Engineer: The target is an AlpA family phage regulatory protein from Xanthomonadaceae: MASEKIDLILKMPAVVTITSLSESSIRRGMRNGIFPACKKLGPRAIGWPESAIRAWVAGTAALSAPQGGPPSGSSS

The starting antibody Fv, numbered sequentially along each chain, is: VH: EVKLEESGGGLVQPGGSMKLSCVASRFDMEYFDMNWVRQSPEKGLEWVAQIQTEYNDYATHYAESVKGRFTISRDDSKSSVYLQMNNLRAEDTGIYYCTGGQFYNWGQGTLVTVSA VL: DIVMTQAAPSVPVTPGESVSISCRSSKSLVDPDFGSLLYWFLQRPGQSPQLLIYRATFRASGVPDRFSGSGSGTAFTLRISRVEAEDVGVYYCMQSIETPFTFGAGTKLELK

This is the structural model for those sequences.
């Protein structure tokens, strides 16, 4: 198993691509709690840990701490 | 290995106060709304309170039965959620669960008994 | 408040059979972007609730594929194929379209 990798920070365009949701749908999902909330990265920048978005897609509680997981069990 | 662990339950007299705590391990709760849900034989599962994330200015929501008596709060730097319960009544008796990650993660619960 | 109704308080089953558990809501649970915000939980004796199905049809990670959810709007079904002994417990539906979030009264799966 490879050593732990840095958990990438995804910006809105990448999240739109990964989830197939529109930006407006993502923002409404965050407001309603159905989608993981973003973090401010700077005055005009927001983002999500890649692990949180992948966990949401996989139907698993978001684990934002990176870990070297097995390929088929990328959840957590 | 995600773990939510509640504490602070016990026996309390009607009209008393109690504070529950929930500590998250290997779960970055700052990205998710957090909730308290209680369970009793009389009412089954009953949602109690929610606190949202910084994205939503930590907005809170409460079941009508607890409004004005209970206060939910969170401290993301300590990976903790709290429920301050005041003016407790017999109908508040139950097992209190902390849950988050869009209801994927649940603690084991802490028992609150309100009895004279 | 949205009332969640599980009409059957218990469902008897023989291991290996398939069963269905129904849940109805007093109001549509449909979100335009995320589908029906309906959850299914299993609570085994002495345990906390375990998420089985989220957004009506999606299986939570780690849940066996013999569990499936269907339905939309106000009528929902949890299907359990080839029931096993460890599936015994109480099944709850819950809505999260609006606060207060509300649960059904539960349906107990019992071995015959």
């Amino acid at each position: 198993m490879a050593s732990e990798k840095i958990d990438l920070i995804l910006k809105m365009p990448a999240v739109v691509t990964i989830t197939s949701l529109s930006e407006s749908s993502i923002r409404r999902g965050m407001r309603n709690g159905i989608f993981p909330a973003c973090k401010k990265l700077g005055p005009r920048a927001i983002g999500w840990p890649e692990s949180a978005i992948r966990a949401w897609v996989a139907g698993t509680a978001a684990l934002s701490a990176p870990q070297g997981g097995p390929p088929s069990g990328s959840s957590s | 290995e995600v773990k939510l662990e509640e504490s602070g339950g016990g026996l309390v007299q009607p009209g008393g106060s109690m504070k529950l705590s929930c500590v998250a391990s290997r779960f970055d709760m700052e990205y998710f709304d957090m909730n308290w849900v209680r369970q009793s034989p009389e009412k089954g599962l009953e949602w109690v309170a929610q606190i949202q994330t910084e994205y939503n200015d930590y907005a809170t929501h409460y079941a009508e039965s607890v409004k004005g008596r209970f206060t939910i709060s969170r401290d993301d730097s300590k990976s903790s959620v709290y429920l301050q319960m005041n003016n407790l009544r017999a109908e508040d008796t139950g097992i209190y669960y902390c849950t988050g990650g869009q209801f994927y993660n649940w603690g084991q619960g802490t028992l609150v008994t309100v009895s004279a | 408040d949205i009332v969640m109704t599980q009409a059957a308080p218990s469902v008897p089953v023989t291991p290996g059979e398939s069963v269905s558990i129904s849940c109805r809501s007093s109001k549509s649970l449909v979100d335009p972007d995320f589908g029906s915000l309906l959850y299914w939980f299993l609570q085994r004796p002495g345990q906390s609730p375990q998420l089985l199905i989220y957004r009506a049809t999606f299986r939570a990670s780690g849940v066996p594929d013999r569990f499936s959810g269907s339905g939309s709007g106000t009528a929902f079904t949890l299907r359990i194929s080839r029931v096993e002994a460890e599936d015994v417990g109480v099944y709850y539906c819950m809505q999260s379209i609006e606060t207060p979030f509300t649960f059904g009264a539960g349906t107990k799966l019992e071995l015959k």

Analyst: Every structure and effect on binding here is computed, not measured.

Engineer: What happens with VH Tyr31→Phe plus VL Phe34→Leu, Arg55→Lys and Ala60→Ser?

Analyst: VH Tyr31 hydrogen-bonds backbone to backbone with target Ala37 and rests against Lys39 and Pro49. VL Phe34 contacts target Leu21, Gly29, Ile34 and Trp56; VL Arg55 meets target Ile34, and VL Ala60 grazes target Gly59. Predicted binding is far weaker. No reliable pose emerges to show which mutation is responsible.

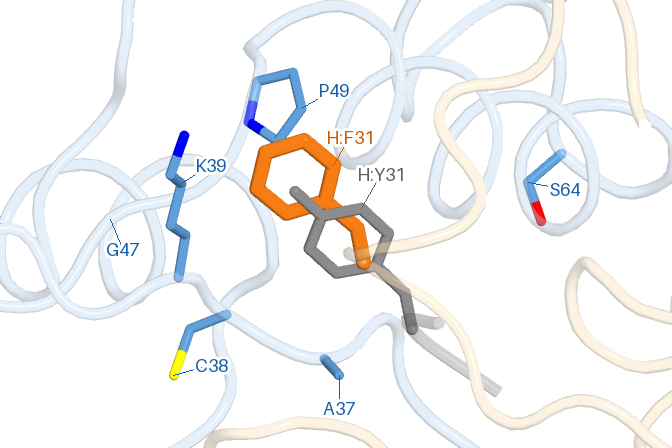
VH Tyr31→Phe near target Ala37, Lys39 and Pro49, with the old side chain gray, the new orange and target residues blue. These views use one predicted model apiece and draw its polar contacts as dashes; a bond that most other predictions lack is treated as absent in the text.

Engineer: VL Pro32, in CDR-L1, brushes target Arg28. What about Pro32→Thr?

Analyst: It is predicted to be harmless. Threonine makes the same marginal contact, and the starting design remains the baseline.

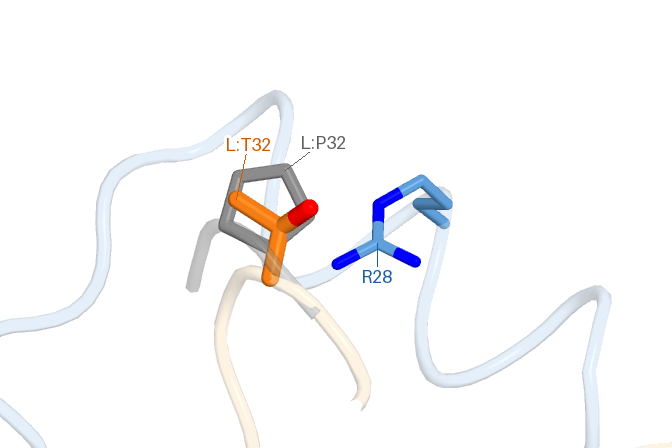
VL Pro32→Thr beside target Arg28.

Engineer: Its neighbor VL Asp31 forms a salt bridge with target Arg28. How does Asp31→Asn fare?

Analyst: Computed binding goes up, making this the baseline. The pose shifts, and the neutral asparagine only skims target Asn32 and Ile34. These contacts don't explain the gain.

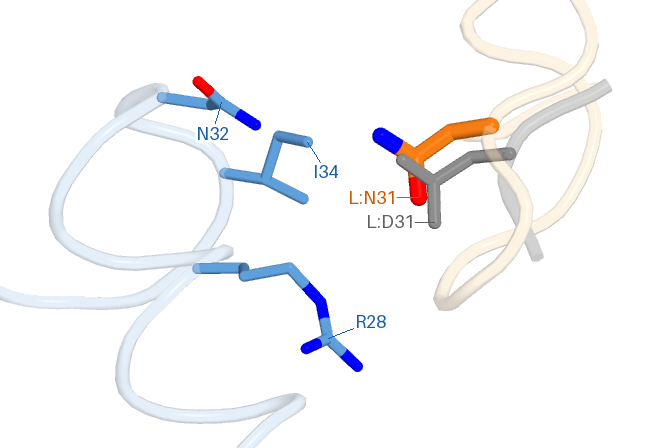
VL Asp31→Asn with target Arg28, Asn32 and Ile34.

Engineer: And VH Tyr31→His, Phe32→Val and Gly101→Ser with VL Phe34→Ser?

Analyst: VH Tyr31 and VL Phe34 have their original contacts, VH Phe32 lies against target Pro36 and Ala62, and VH Gly101 has no stable partner. This design is predicted to bind far worse and has no dependable pose. Replacing several interface aromatics may remove too much packing, though no mutation is isolated.

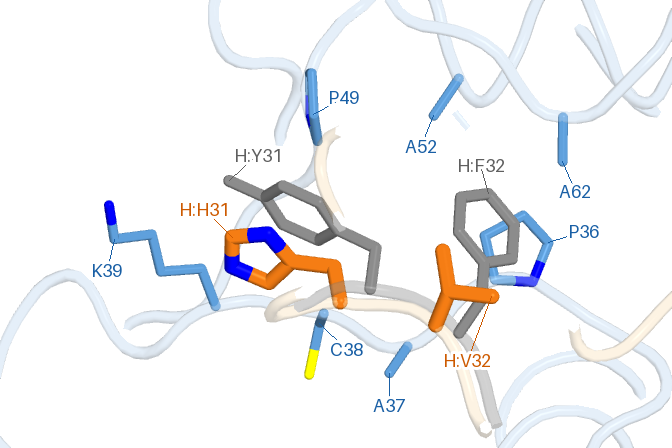
VH Tyr31→His and Phe32→Val, overlaid on the earlier pose, near target Pro36, Lys39, Pro49 and Ala62.

Engineer: VL framework residue Tyr54 leans on target Gly59 and hydrogen-bonds to its backbone. What does Tyr54→Ser do?

Analyst: Predicted binding is about the same, so the baseline stays. Serine loses steady contact, the pose shifts, and VL Phe34 picks up target Ser25, which may compensate.

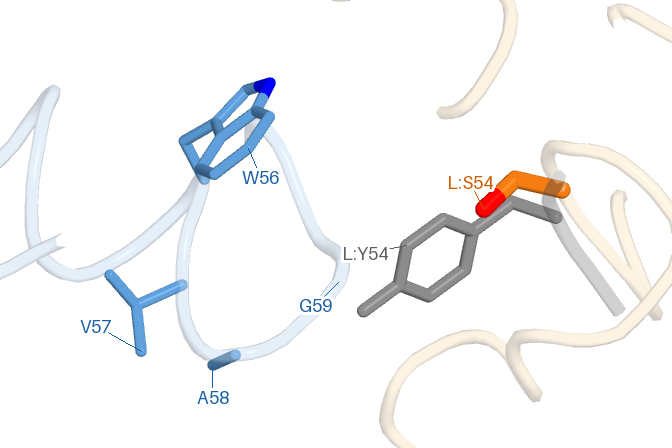
VL Tyr54→Ser near target Trp56 and Gly59.

Engineer: VH Asp33, in CDR-H1, only just reaches target Gly33. What about Asp33→Phe?

Analyst: That is predicted to be helpful and joins the baseline. In a shifted pose, the ring settles against target Asn32 and Gly33, although VH Asn56 stops packing against target Arg31. Glycine leaves its backbone accessible, which probably suits a flat ring better than a short, charged side chain.

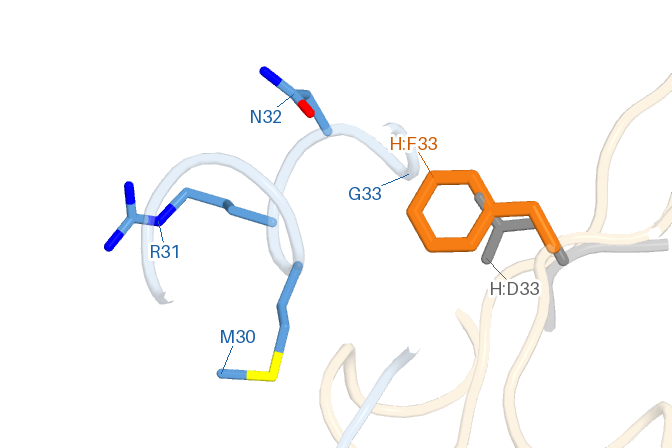
VH Asp33→Phe beside target Asn32 and Gly33.

Engineer: In CDR-H2, VH Gln52 grazes target Arg31. How does Gln52→Tyr compare?

Analyst: Computed binding goes down, so glutamine stays. Tyrosine merely brushes target Arg31 and Asn32, while VL Tyr54 gains a hydrogen bond to the target's Gly59 backbone. The contacts offer no clear cause for the decline.

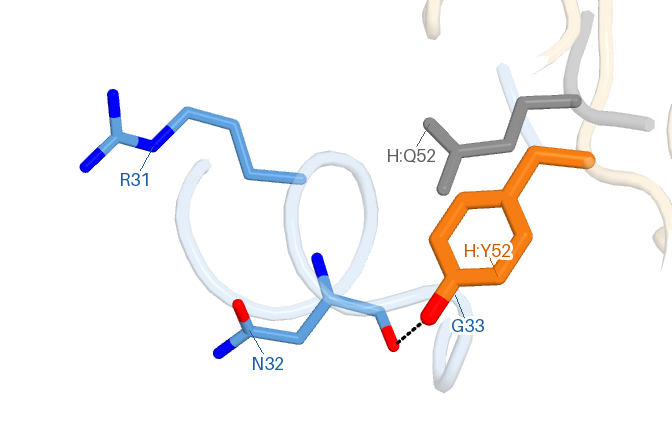
VH Gln52→Tyr near target Arg31 and Asn32.

Engineer: What comes of VH Met29→Ile, Phe32→Tyr and Gln102→Glu with VL Phe58→His?

Analyst: VH Phe32 contacts target Pro36 and Ala62. VH Gln102, in CDR-H3, rests on target Ile34 and hydrogen-bonds to its backbone. The others have no steady contact. Predicted binding is stronger, and all four mutations enter the baseline.

VH Tyr32 and Glu102 preserve the packing, the hydrogen bond disappears, and VL Arg55 regains contact with target Ile34. Better packing around that isoleucine may contribute, but no single mutation can take the credit.

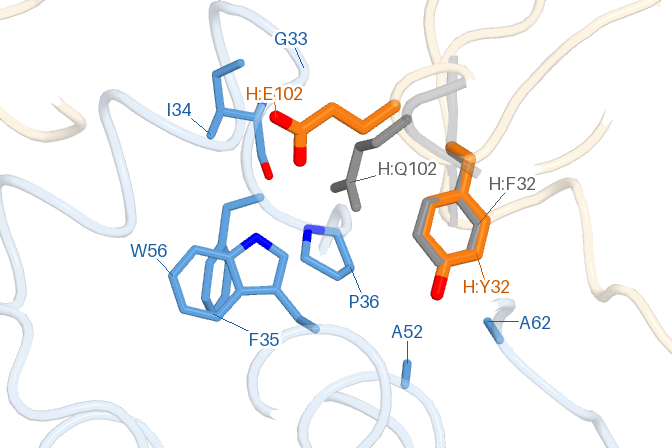
VH Phe32→Tyr and Gln102→Glu with target Ile34, Pro36 and Ala62.

Engineer: VL Phe34, in CDR-L1, sits against target Leu21, Gly29, Ile34 and Trp56. What does Phe34→Leu do alone?

Analyst: It is predicted to be very harmful. Leucine keeps the other partners but misses target Gly29, and VL Arg55 loses target Ile34. Being hydrophobic seems insufficient here without the ring's reach and flat face.

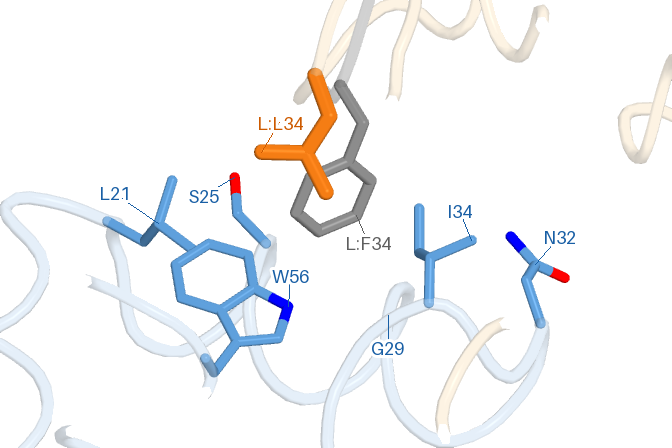
VL Phe34→Leu among target Leu21, Gly29, Ile34 and Trp56.

Engineer: And VH Phe27→His, where the CDR-H1 phenylalanine touches target Ala62?

Analyst: Computed binding hardly moves, so the baseline stands. Histidine meets target Leu63 and Ser64, hydrogen-bonding to the latter's backbone, while VH Leu4 and Asn105 also reach target Leu63. Extra contacts along this stretch apparently add little.

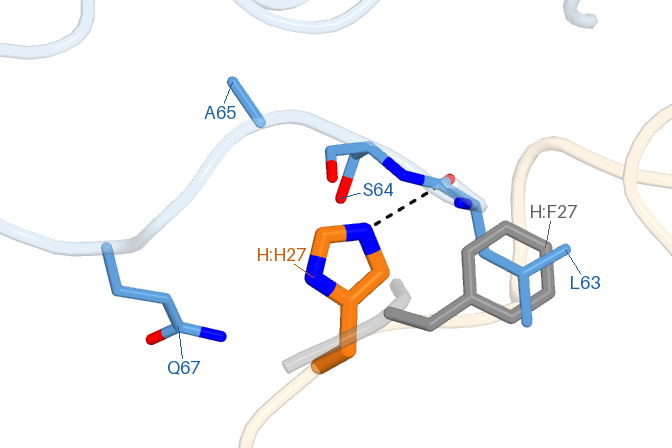
VH Phe27→His near target Leu63 and Ser64, with the old binder overlaid on the new pose.

Engineer: How about VL Phe34→Ile, at the patch around target Leu21 and Trp56?

Analyst: Predicted binding is much weaker. The pose shifts and isoleucine retains only target Ile34. VH Tyr104 also loses target Thr60, and VL Arg55 loses target Trp56. A side chain branching so near the backbone probably cannot span the patch.

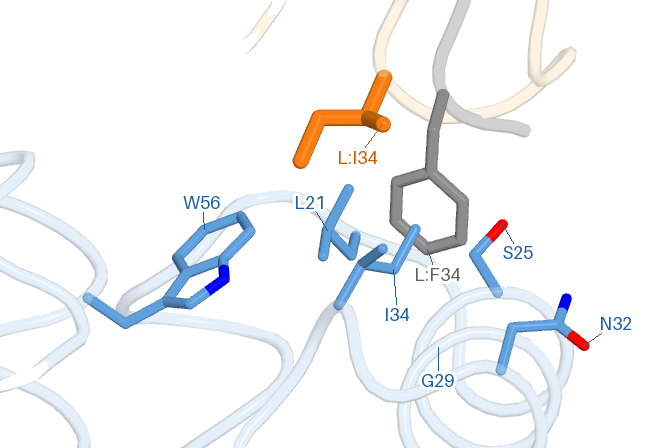
VL Phe34→Ile with target Leu21, Gly29, Ile34 and Trp56.

Engineer: What about VH Phe27→Tyr and Glu30→Trp with VL Asp33→Ser and Leu37→Trp?

Analyst: VH Phe27 touches target Ala62, and VH Glu30 forms a salt bridge with target Lys39. VL Asp33 pairs with target Arg28 and both packs against and hydrogen-bonds to target Ser25. VL Leu37 meets target Ile34. Computed binding goes down sharply.

VH Tyr27 skims target Ala61 through Ser64, and VH Trp30 lies along target Ala37 through Lys39. VL Ser33 hydrogen-bonds to target Ser25 and Arg28, and VL Trp37 contacts target Asn32 and Ile34. Losing the salt bridges may outweigh the new packing, but the mutations' effects cannot be separated.

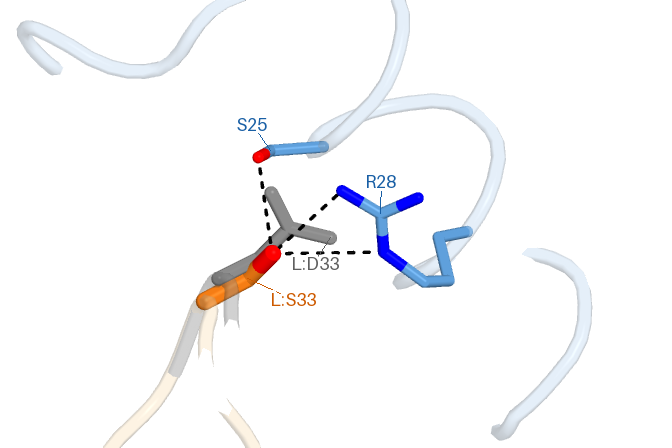
VL Asp33→Ser beside target Ser25 and Arg28.

Engineer: And VH Phe27→Ile and Tyr55→Lys with VL Phe34→Leu and Ser61→Glu?

Analyst: Both phenylalanines start with the contacts already described. VH Tyr55 rests on target Met30 and Cys38, while VL Ser61 touches target Thr60 and shares a backbone hydrogen bond with target Gly59. The design is predicted to bind far worse, with no trustworthy pose. VL Phe34→Leu could account for much of that, given its effect alone.

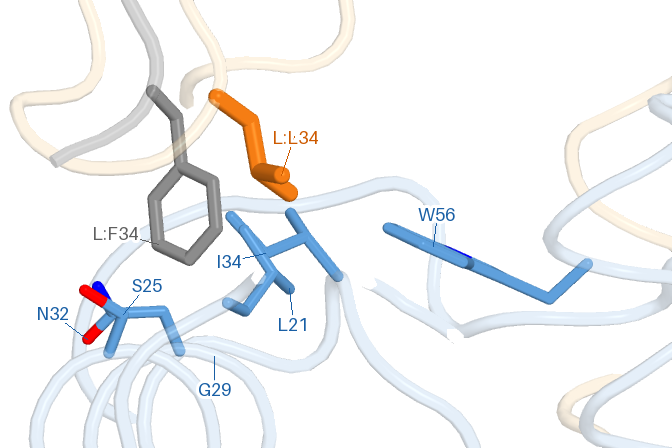
VL Phe34→Leu near target Leu21, Gly29, Ile34 and Trp56.

Engineer: What does VL Phe34→Thr do at that same nonpolar patch?

Analyst: Computed binding goes down steeply. Threonine holds only target Ile34. VL Arg55 trades its packing against target Ile34 and Trp56 for a hydrogen bond to that isoleucine's backbone. Threonine is probably too small and polar for this surface.

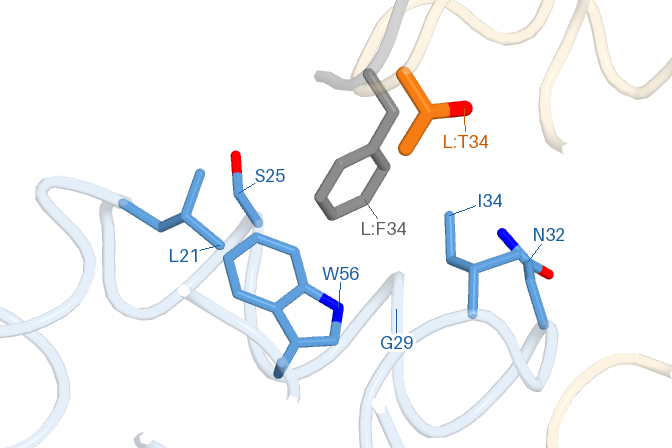
VL Phe34→Thr among target Leu21, Gly29, Ile34 and Trp56.

Engineer: And VL Phe34→Trp, starting from those same contacts?

Analyst: Predicted binding is weaker, though less so than with the smaller replacements. Tryptophan keeps all of phenylalanine's partners and adds target Ser25, but VL Arg55 loses target Trp56. An aromatic face seems to suit the patch, while extra bulk may disturb its neighbors.

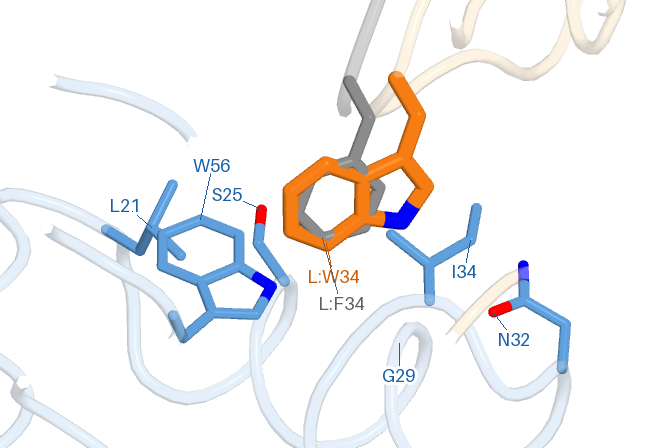
VL Phe34→Trp with target Leu21, Ser25, Gly29, Ile34 and Trp56.

Engineer: VH Tyr104, in CDR-H3, lies along target Gly59, Thr60 and Ala61. What about Tyr104→Asn?

Analyst: Predicted binding is essentially unchanged, and the baseline stays. Asparagine contacts only target Ala61, suggesting that the ring's wider coverage is dispensable.

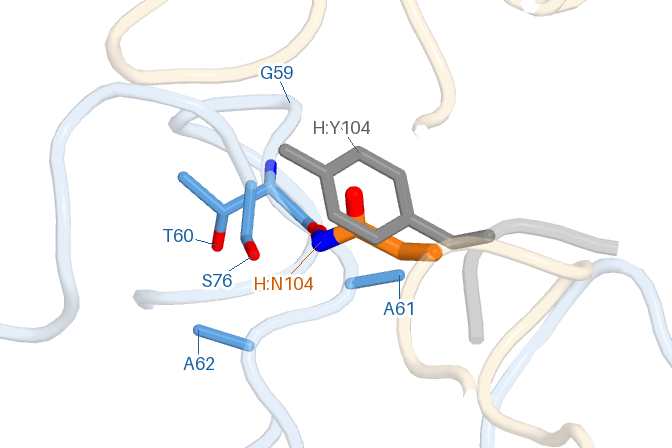
VH Tyr104→Asn beside target Gly59, Thr60 and Ala61.

Engineer: Which design comes out best overall?

Analyst: The one carrying VH Met29→Ile, Phe32→Tyr, Asp33→Phe and Gln102→Glu with VL Asp31→Asn and Phe58→His. It is predicted to bind far better than the start, with a confidently modelled interface: VH: EVKLEESGGGLVQPGGSMKLSCVASRFDIEYYFMNWVRQSPEKGLEWVAQIQTEYNDYATHYAESVKGRFTISRDDSKSSVYLQMNNLRAEDTGIYYCTGGEFYNWGQGTLVTVSA VL: DIVMTQAAPSVPVTPGESVSISCRSSKSLVNPDFGSLLYWFLQRPGQSPQLLIYRATHRASGVPDRFSGSGSGTAFTLRISRVEAEDVGVYYCMQSIETPFTFGAGTKLELK

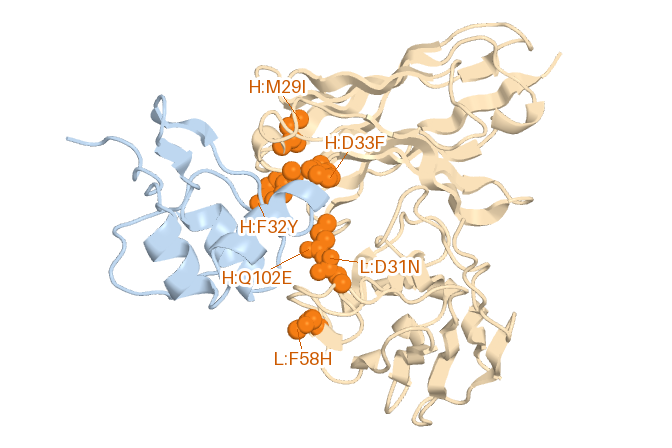
The final complex, with the target pale blue, the binder pale orange and side chains that differ from the start as orange spheres.

Engineer: So what does this target want from a binder?

Analyst: The predictions most clearly favor phenylalanine at VL 34, spanning target Leu21, Gly29, Ile34 and Trp56, with VL Leu37 and Arg55 packing alongside. They also favor phenylalanine over aspartate at VH 33, against target Asn32 and Gly33, and asparagine over aspartate at VL 31.

More tentatively, because these positions change only in combinations, they favor aromatics at VH 31, 32 and 55, and acids at VH 30 and VL 33 facing target Lys39 and Arg28. VH 27 and 104 and VL 32 and 54 each tolerate a replacement. The predictions argue against tyrosine at VH 52, tryptophan at VL 34 and, above all, exchanging the VL Phe34 ring for a smaller, nonaromatic side chain.